Client: The target is a type II toxin-antitoxin system RelE/ParE family toxin from Citromicrobium: MTDLVISEAARADLREIVDYIARDNPERAETFLDELLARITAVAEHPQAYPVRTDWPVPVRAAVHRRYLIVFREQEQRVEIARVLHSARDIPAILRDQ

My starting nanobody, numbered sequentially, is: QVQLQESGGGLEQPGGSLRLSCATSGVDVRKVLMGWYRQAPGKQRELVATFTKLGRGTYADFVEGRFTISRDNAKNTVYLQMNGLRPEDTAVYYCHALESDIEDISIATYWGQGTQVTVSS

Backbone model:
Amino acid sequence: MTDLVISEAARADLREIVDYIARDNPERAETFLDELLARITAVAEHPQAYPVRTDWPVPVRAAVHRRYLIVFREQEQRVEIARVLHSARDIPAILRDQ
Amino acid sequence: QVQLQESGGGLEQPGGSLRLSCATSGVDVRKVLMGWYRQAPGKQRELVATFTKLGRGTYADFVEGRFTISRDNAKNTVYLQMNGLRPEDTAVYYCHALESDIEDISIATYWGQGTQVTVSS
């Protein structure tokens, strides 16, 4: 059984996404949060399906949901969600500046 | 405190049907994201279907058209109707509940013990 942790940075990312959507569509913001959390749960059950990114400055994995990347690491039966970022952003720069 | 109890698994022929039930206590099925996962021998657990808080079913690509997830609010129970069964559907099926809070972005998850579905080849 894999232990799942959502980091403070990822919680802040999720809050920002939810708030952005909710400005025009509160119902969609709630359903989209549910989709992201369900994806995160599924990722935590099978993290090895997502190879470590060798093109990024830190050894992390990523899963895609819509236009967002769920950035995470796995170690010793623990999955930590590090960030949830729109795919159009400069992901390497953001990860480097953590 | 939160308990999920699956039932309805069994042995079927290809093309057959089964209905899985997940009796839930300690949480209101209307206020959580309910779902079904499955795990075949030697494989990792994979998502099959979810039922959103707003009453909408979503499905993994491999399932589309054959399975239907539903919820009975009065019985606090979630179902998975499985039609057109194939040998590759053979797995232990797990009920799953995801409790989230949009205000502080928190999550808690719960799993049932699983029910075996076997489809003969």
């Amino acid at each position: 059984m894999t232990d799942l942790v959502i980091s403070e940075a990822a919680r802040a990312d999720l809050r920002e996404i939810v708030d952005y959507i909710a400005r025009d569509n509160p119902e969609r913001a709630e359903t989209f949060l549910d989709e992201l959390l369900a994806r995160i749960t599924a990722v935590a059950e099978h993290p090895q399906a997502y190879p470590v990114r060798t093109d990024w400055p830190v050894p992390v994995r990523a899963a895609v949901h819509r236009r967002y990347l769920i950035v995470f690491r796995e170690q010793e039966q623990r999955v930590e969600i590090a960030r949830v970022l729109h795919s159009a952003r400069d992901i390497p720069a953001i990860l480097r500046d953590q | 405190q939160v308990q999920l109890q699956e039932s309805g698994g069994g042995l079927e022929q290809p093309g057959g049907s089964l209905r899985l039930s997940c009796a839930t206590s300690g949480v209101d099925v209307r206020k959580v994201l309910m779902g079904w996962y499955r795990q075949a021998p030697g494989k990792q657990r994979e998502l099959v279907a979810t039922f959103t808080k707003l009453g909408r079913g979503t499905y993994a690509d491999f399932v589309e058209g054959r399975f239907t997830i539903s919820r009975d609010n009065a019985k606090n129970t979630v179902y998975l109707q499985m039609n057109g069964l194939r040998p590759e559907d053979t797995a232990v099926y797990y009920c799953h509940a995801l409790e989230s809070d949009i205000e502080d972005i928190s999550i808690a998850t719960y799993w049932g013990q699983g029910t075996q579905v076997t489809v003969s080849s």

Consultant: All structures and binding changes here are computed predictions, not laboratory measurements.

Client: In the binder's CDR3, H96 only grazes target T41. Does H96->L make the binder less effective?

Consultant: Yes, it is predicted to be less effective. Leucine just brushes target A38 and T41, and binder W111 loses target E45. Those faint contacts offer no clear explanation.

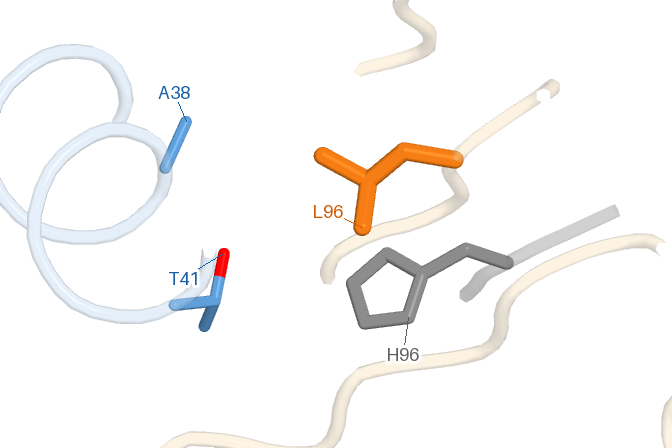
H96->L beside target A38 and T41, with the old side chain gray, the new one orange and target residues blue. Only one of the repeated predictions is pictured each time, with dashes for its possible hydrogen bonds; the description keeps to bonds found in a majority of the models.

Client: Binder L33, in CDR1, rests against target A38. Would L33->K make the binder better?

Consultant: Probably not; it looks far worse, with no reliable bound structure. Lysine may be putting a charge against a nonpolar spot on the helix.

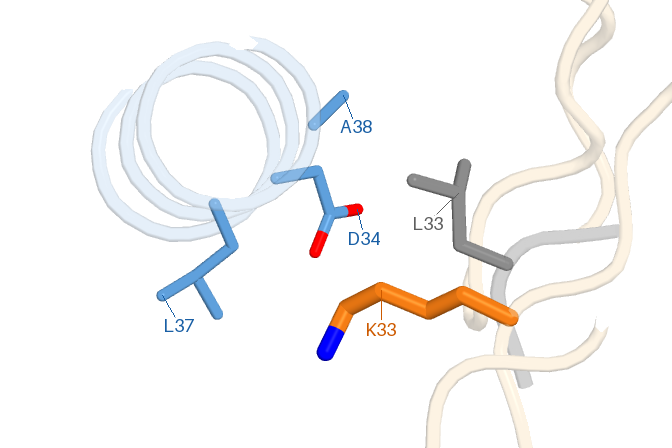
Binder L33->K with target D34, L37 and A38.

Client: L98 in CDR3 lies against target L37. Does L98->N impair binding?

Consultant: Yes, predicted binding is impaired. Asparagine hydrogen-bonds to target T41, but binder I102 and I105 lose their contacts with target R15. The polar bond apparently cannot replace leucine's hydrophobic packing.

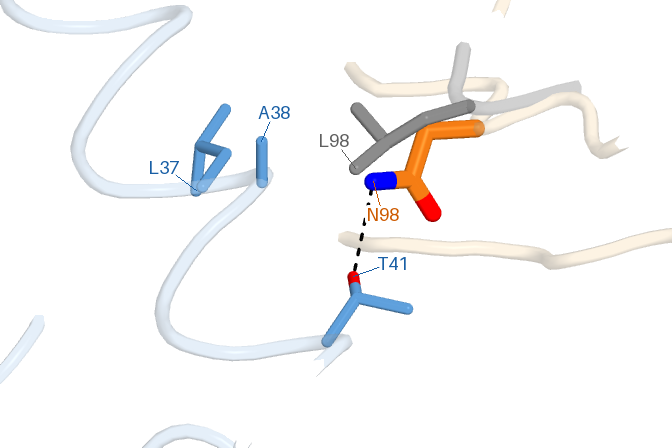
L98->N with target L37, A38 and T41.

Client: K53 in CDR2 forms a salt bridge with target D34. Does K53->N enhance binding?

Consultant: No, it sharply reduces predicted binding, and the binder's placement becomes uncertain. Shorter, neutral asparagine cannot form that salt bridge, which likely explains the loss.

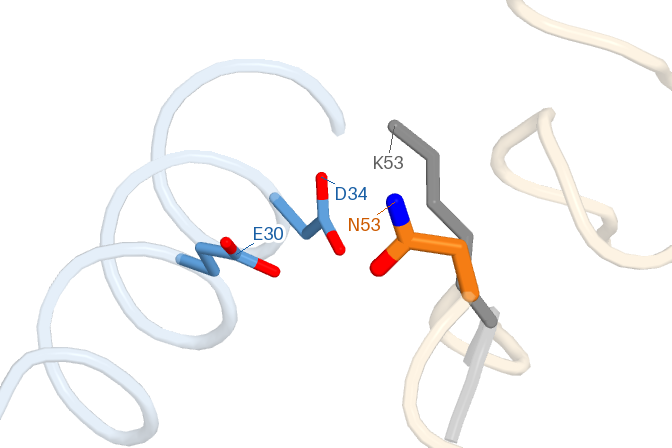
K53->N with target E30 and D34.

Client: In CDR3, L98 contacts target L37, while D104 skims target R11 and R15. Is L98->W with D104->Y stronger or weaker than the parent, our best design so far?

Consultant: Much weaker in the prediction, with no dependable pose. The aromatic rings may be too bulky, but this trial cannot separate the substitutions.

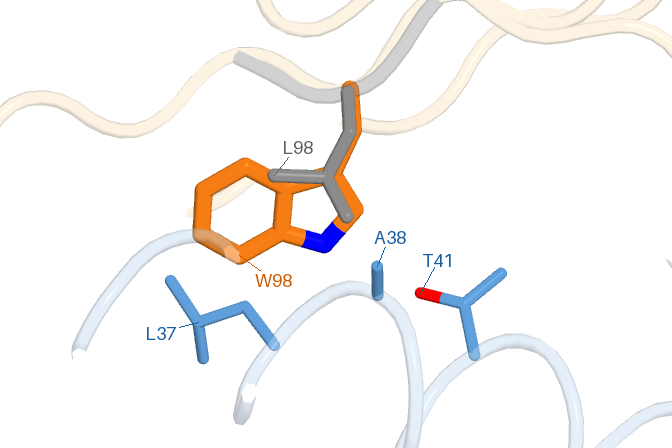
L98->W, laid onto the parent's pose, with target L37, A38 and T41.

Client: I107 in CDR3 touches target I6 and L37. Is I107->F something I'd regret ordering?

Consultant: No, it improves predicted binding. Phenylalanine keeps both contacts and reaches target L4, probably filling the hydrophobic space between strand and helix more fully. This variant becomes the parent.

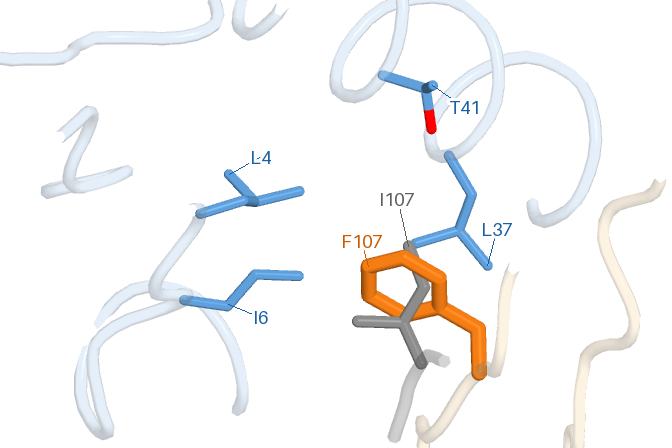
I107->F with target L4, I6, L37 and T41.

Client: S100 in CDR3 hydrogen-bonds to target D34. Does S100->H make the binder less effective?

Consultant: Yes, far less effective, as modelled. Histidine keeps the bond and meets target L33 and L37, but binder F107 loses its own contact with L37. The larger side chain may crowd the loop.

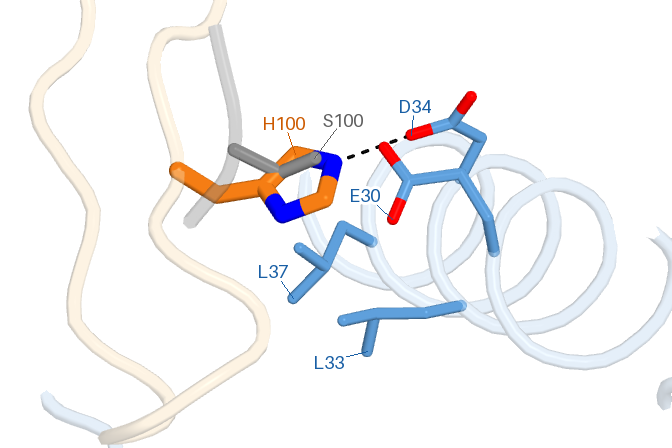
S100->H with target E30, L33, D34 and L37.

Client: I102 in CDR3 nestles among target V18, A29, E30 and L33, with a backbone hydrogen bond to R15. Would I102->T be better?

Consultant: Probably not; it looks worse. Threonine keeps target V18, E30 and L33 but loses A29 and the R15 bond. A smaller, more polar residue likely covers this mostly nonpolar patch less well.

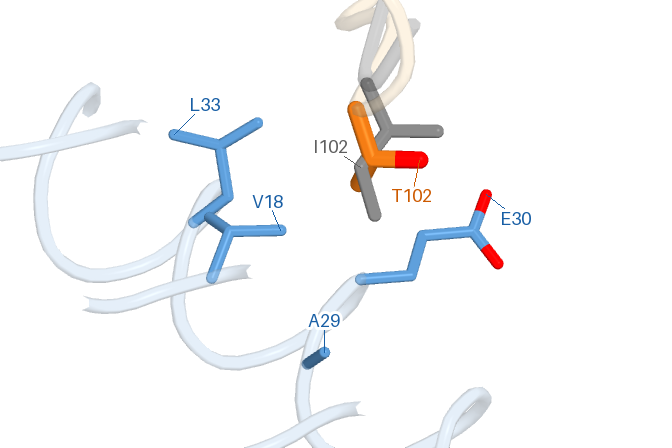
I102->T with target V18, A29, E30 and L33.

Client: Binder L98 touches target L37, and binder S100 bonds to target D34. Does L98->H with S100->H impair binding?

Consultant: Yes, predicted binding is severely impaired, and no convincing complex emerges. S100->H is already very damaging alone, so the share due to L98->H is unclear.

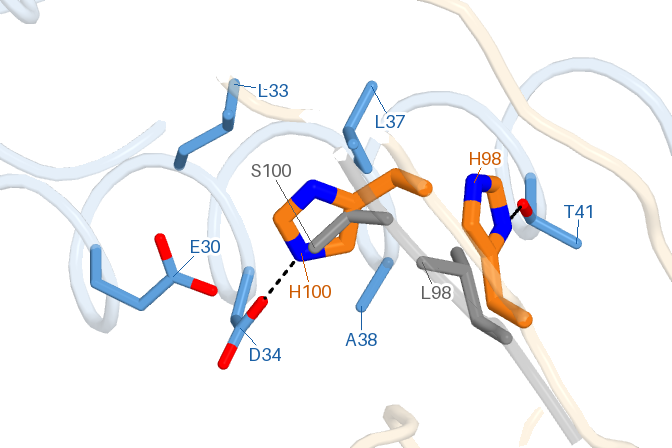
L98->H and S100->H with target E30, L33, D34, L37, A38 and T41.

Client: I105 in CDR3 contacts target R11, L14, R15, V18 and L33, with a backbone hydrogen bond to R11. Does I105->F enhance binding?

Consultant: No, it greatly reduces predicted binding. The backbone bond survives, but packing against target R11 and L33 goes. This space between helices seems to fit branched isoleucine better than a broad ring.

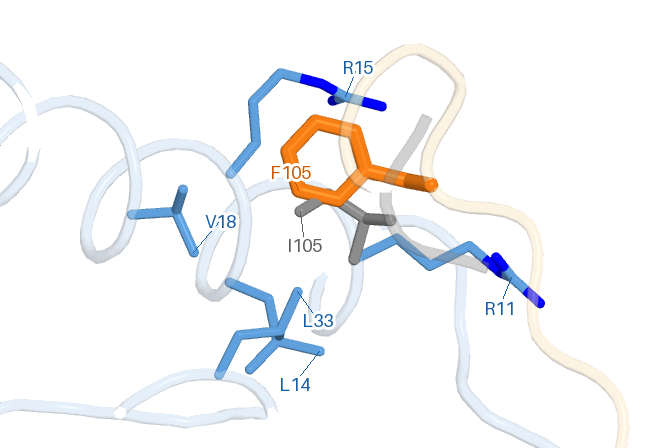
I105->F with target R11, L14, R15, V18 and L33.

Client: Binder I102 covers the patch around target V18, and binder F107 touches target L4, I6 and L37. Is I102->T with F107->T stronger or weaker than the parent?

Consultant: It is predicted to be much weaker. T102 loses target A29, though here it keeps the R15 bond, and T107 retains only L37. Shrinking both hydrophobic anchors probably compounds the damage.

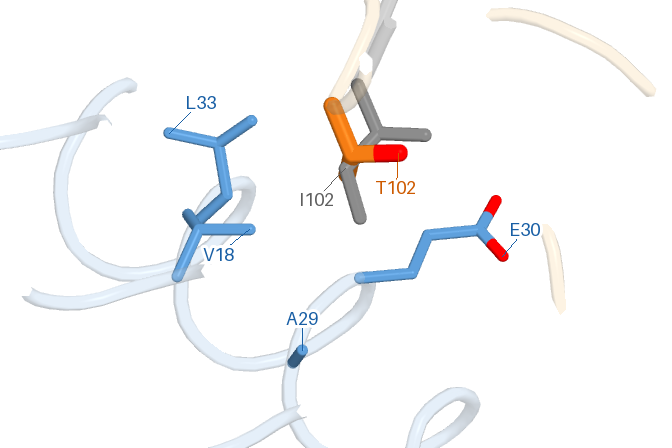
I102->T with target V18, A29, E30 and L33.

Client: Binder K53 now forms salt bridges with target E30 and D34, and binder S100 also bonds to D34. Would I regret ordering K53->R with S100->I?

Consultant: Probably; computed binding gets far worse, without a trustworthy pose. Arginine keeps the charge but changes its geometry, while isoleucine adds bulk and removes serine's hydroxyl. Either could be responsible.

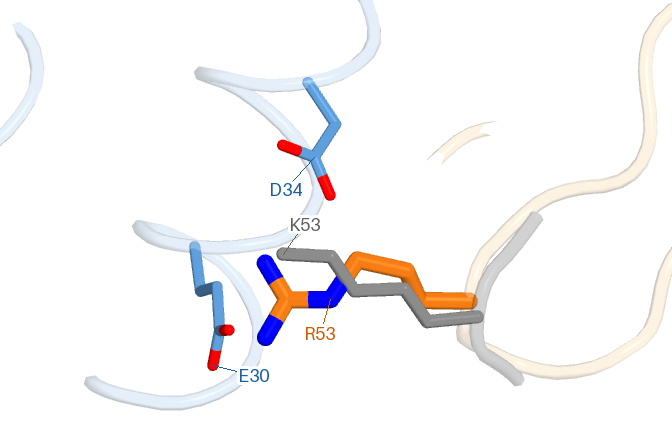
K53->R, laid onto the parent's pose, with target E30 and D34.

Client: Binder F107 spans target L4, I6 and L37. Does F107->A make the binder less effective?

Consultant: Yes, it is expected to be less effective. Alanine keeps only target L37, despite new contacts elsewhere in the binder. Like threonine, it seems too short to reach the strand.

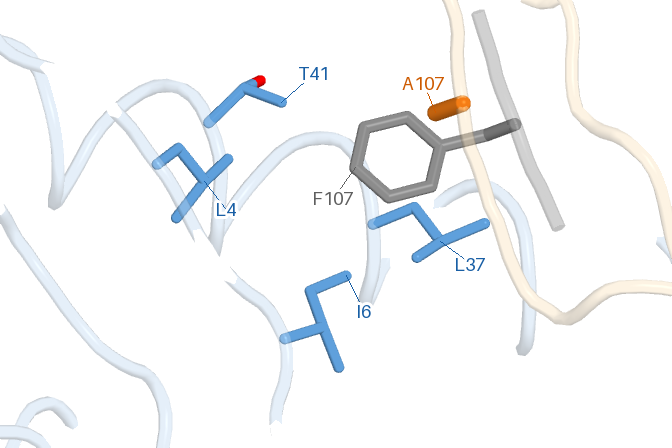
F107->A with target L4, I6, L37 and T41.

Client: R56 in CDR2 forms a salt bridge with target E35 but sits near target R66. Would R56->E make the binder better?

Consultant: Probably, yes; predicted binding improves. Glutamate makes no lasting target contact, so relief of repulsion from R66 may outweigh the lost bridge. Packing also shifts: binder L98 gains target D34 and A38, and binder F107 trades target L4 for T41. The parent now carries this substitution too.

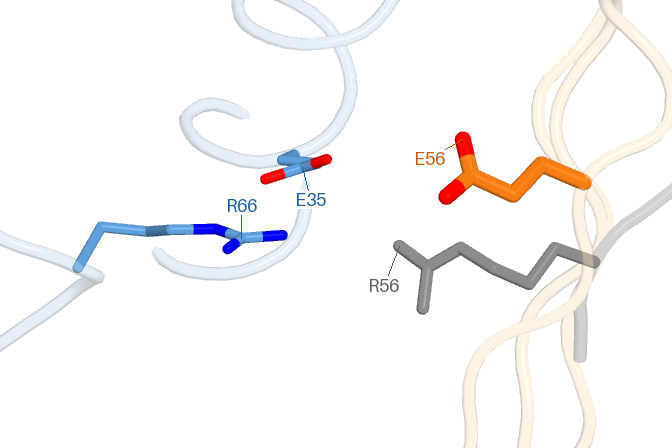
R56->E with target E35 and R66.

Client: T52 in CDR2 lightly brushes target T31. Does T52->A impair binding?

Consultant: No; predicted binding is left about the same. Alanine has no consistent target contact, suggesting that threonine contributes little. The parent keeps T52.

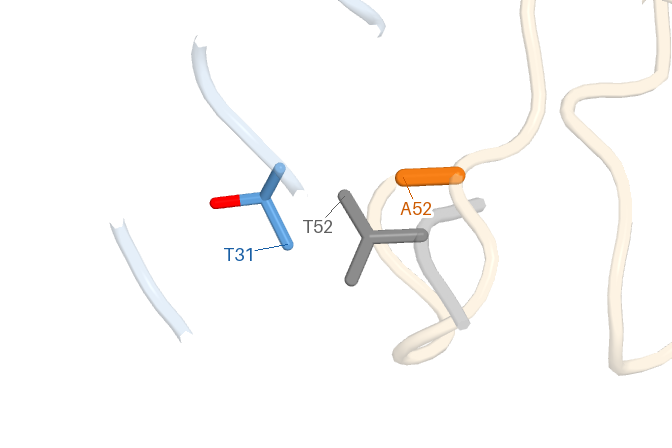
T52->A with target T31.

Client: Binder T52 grazes target T31, and S106 in CDR3 grazes target R11. Does T52->N with S106->T enhance binding?

Consultant: Yes, it enhances predicted binding, and both are carried forward. N52 settles against target T31, while T106 has no persistent target contact. The closer fit at T31 may help, but neither substitution is tested alone.

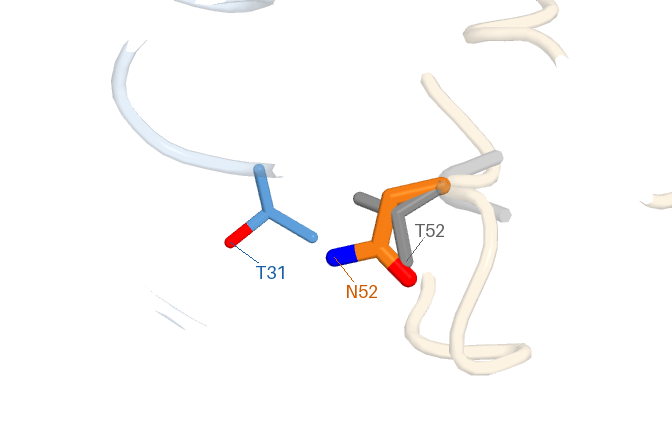
T52->N with target T31.

Client: Which design is best overall?

Consultant: The one combining T52->N, R56->E, S106->T and I107->F, with a confidently modelled interface and far better predicted binding than the start: QVQLQESGGGLEQPGGSLRLSCATSGVDVRKVLMGWYRQAPGKQRELVATFNKLGEGTYADFVEGRFTISRDNAKNTVYLQMNGLRPEDTAVYYCHALESDIEDITFATYWGQGTQVTVSS

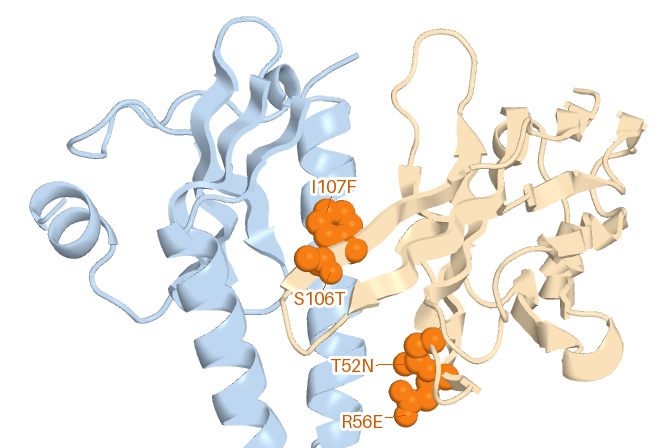
The final complex, with the target pale blue, the binder pale orange and side chains that differ from the start as orange spheres.

Client: What does this target want from a binder?

Consultant: The predictions favor a hydrophobic CDR3 with shapes matched to each site: binder L98 against target L37, isoleucines at binder 102 and 105 around target L33, and binder F107 reaching target I6. Beside these, they favor positive K53 facing target E30 and D34, small S100 bonding to that same D34, and nonpolar L33 in CDR1. At the binder's edges, they prefer glutamate to arginine at 56, histidine to leucine at 96, and N52 with T106 as a pair.

They argue against lysine at binder 33, losing the charge at 53, small or polar replacements at 98, 102 and 107, and rings at 100 or 105.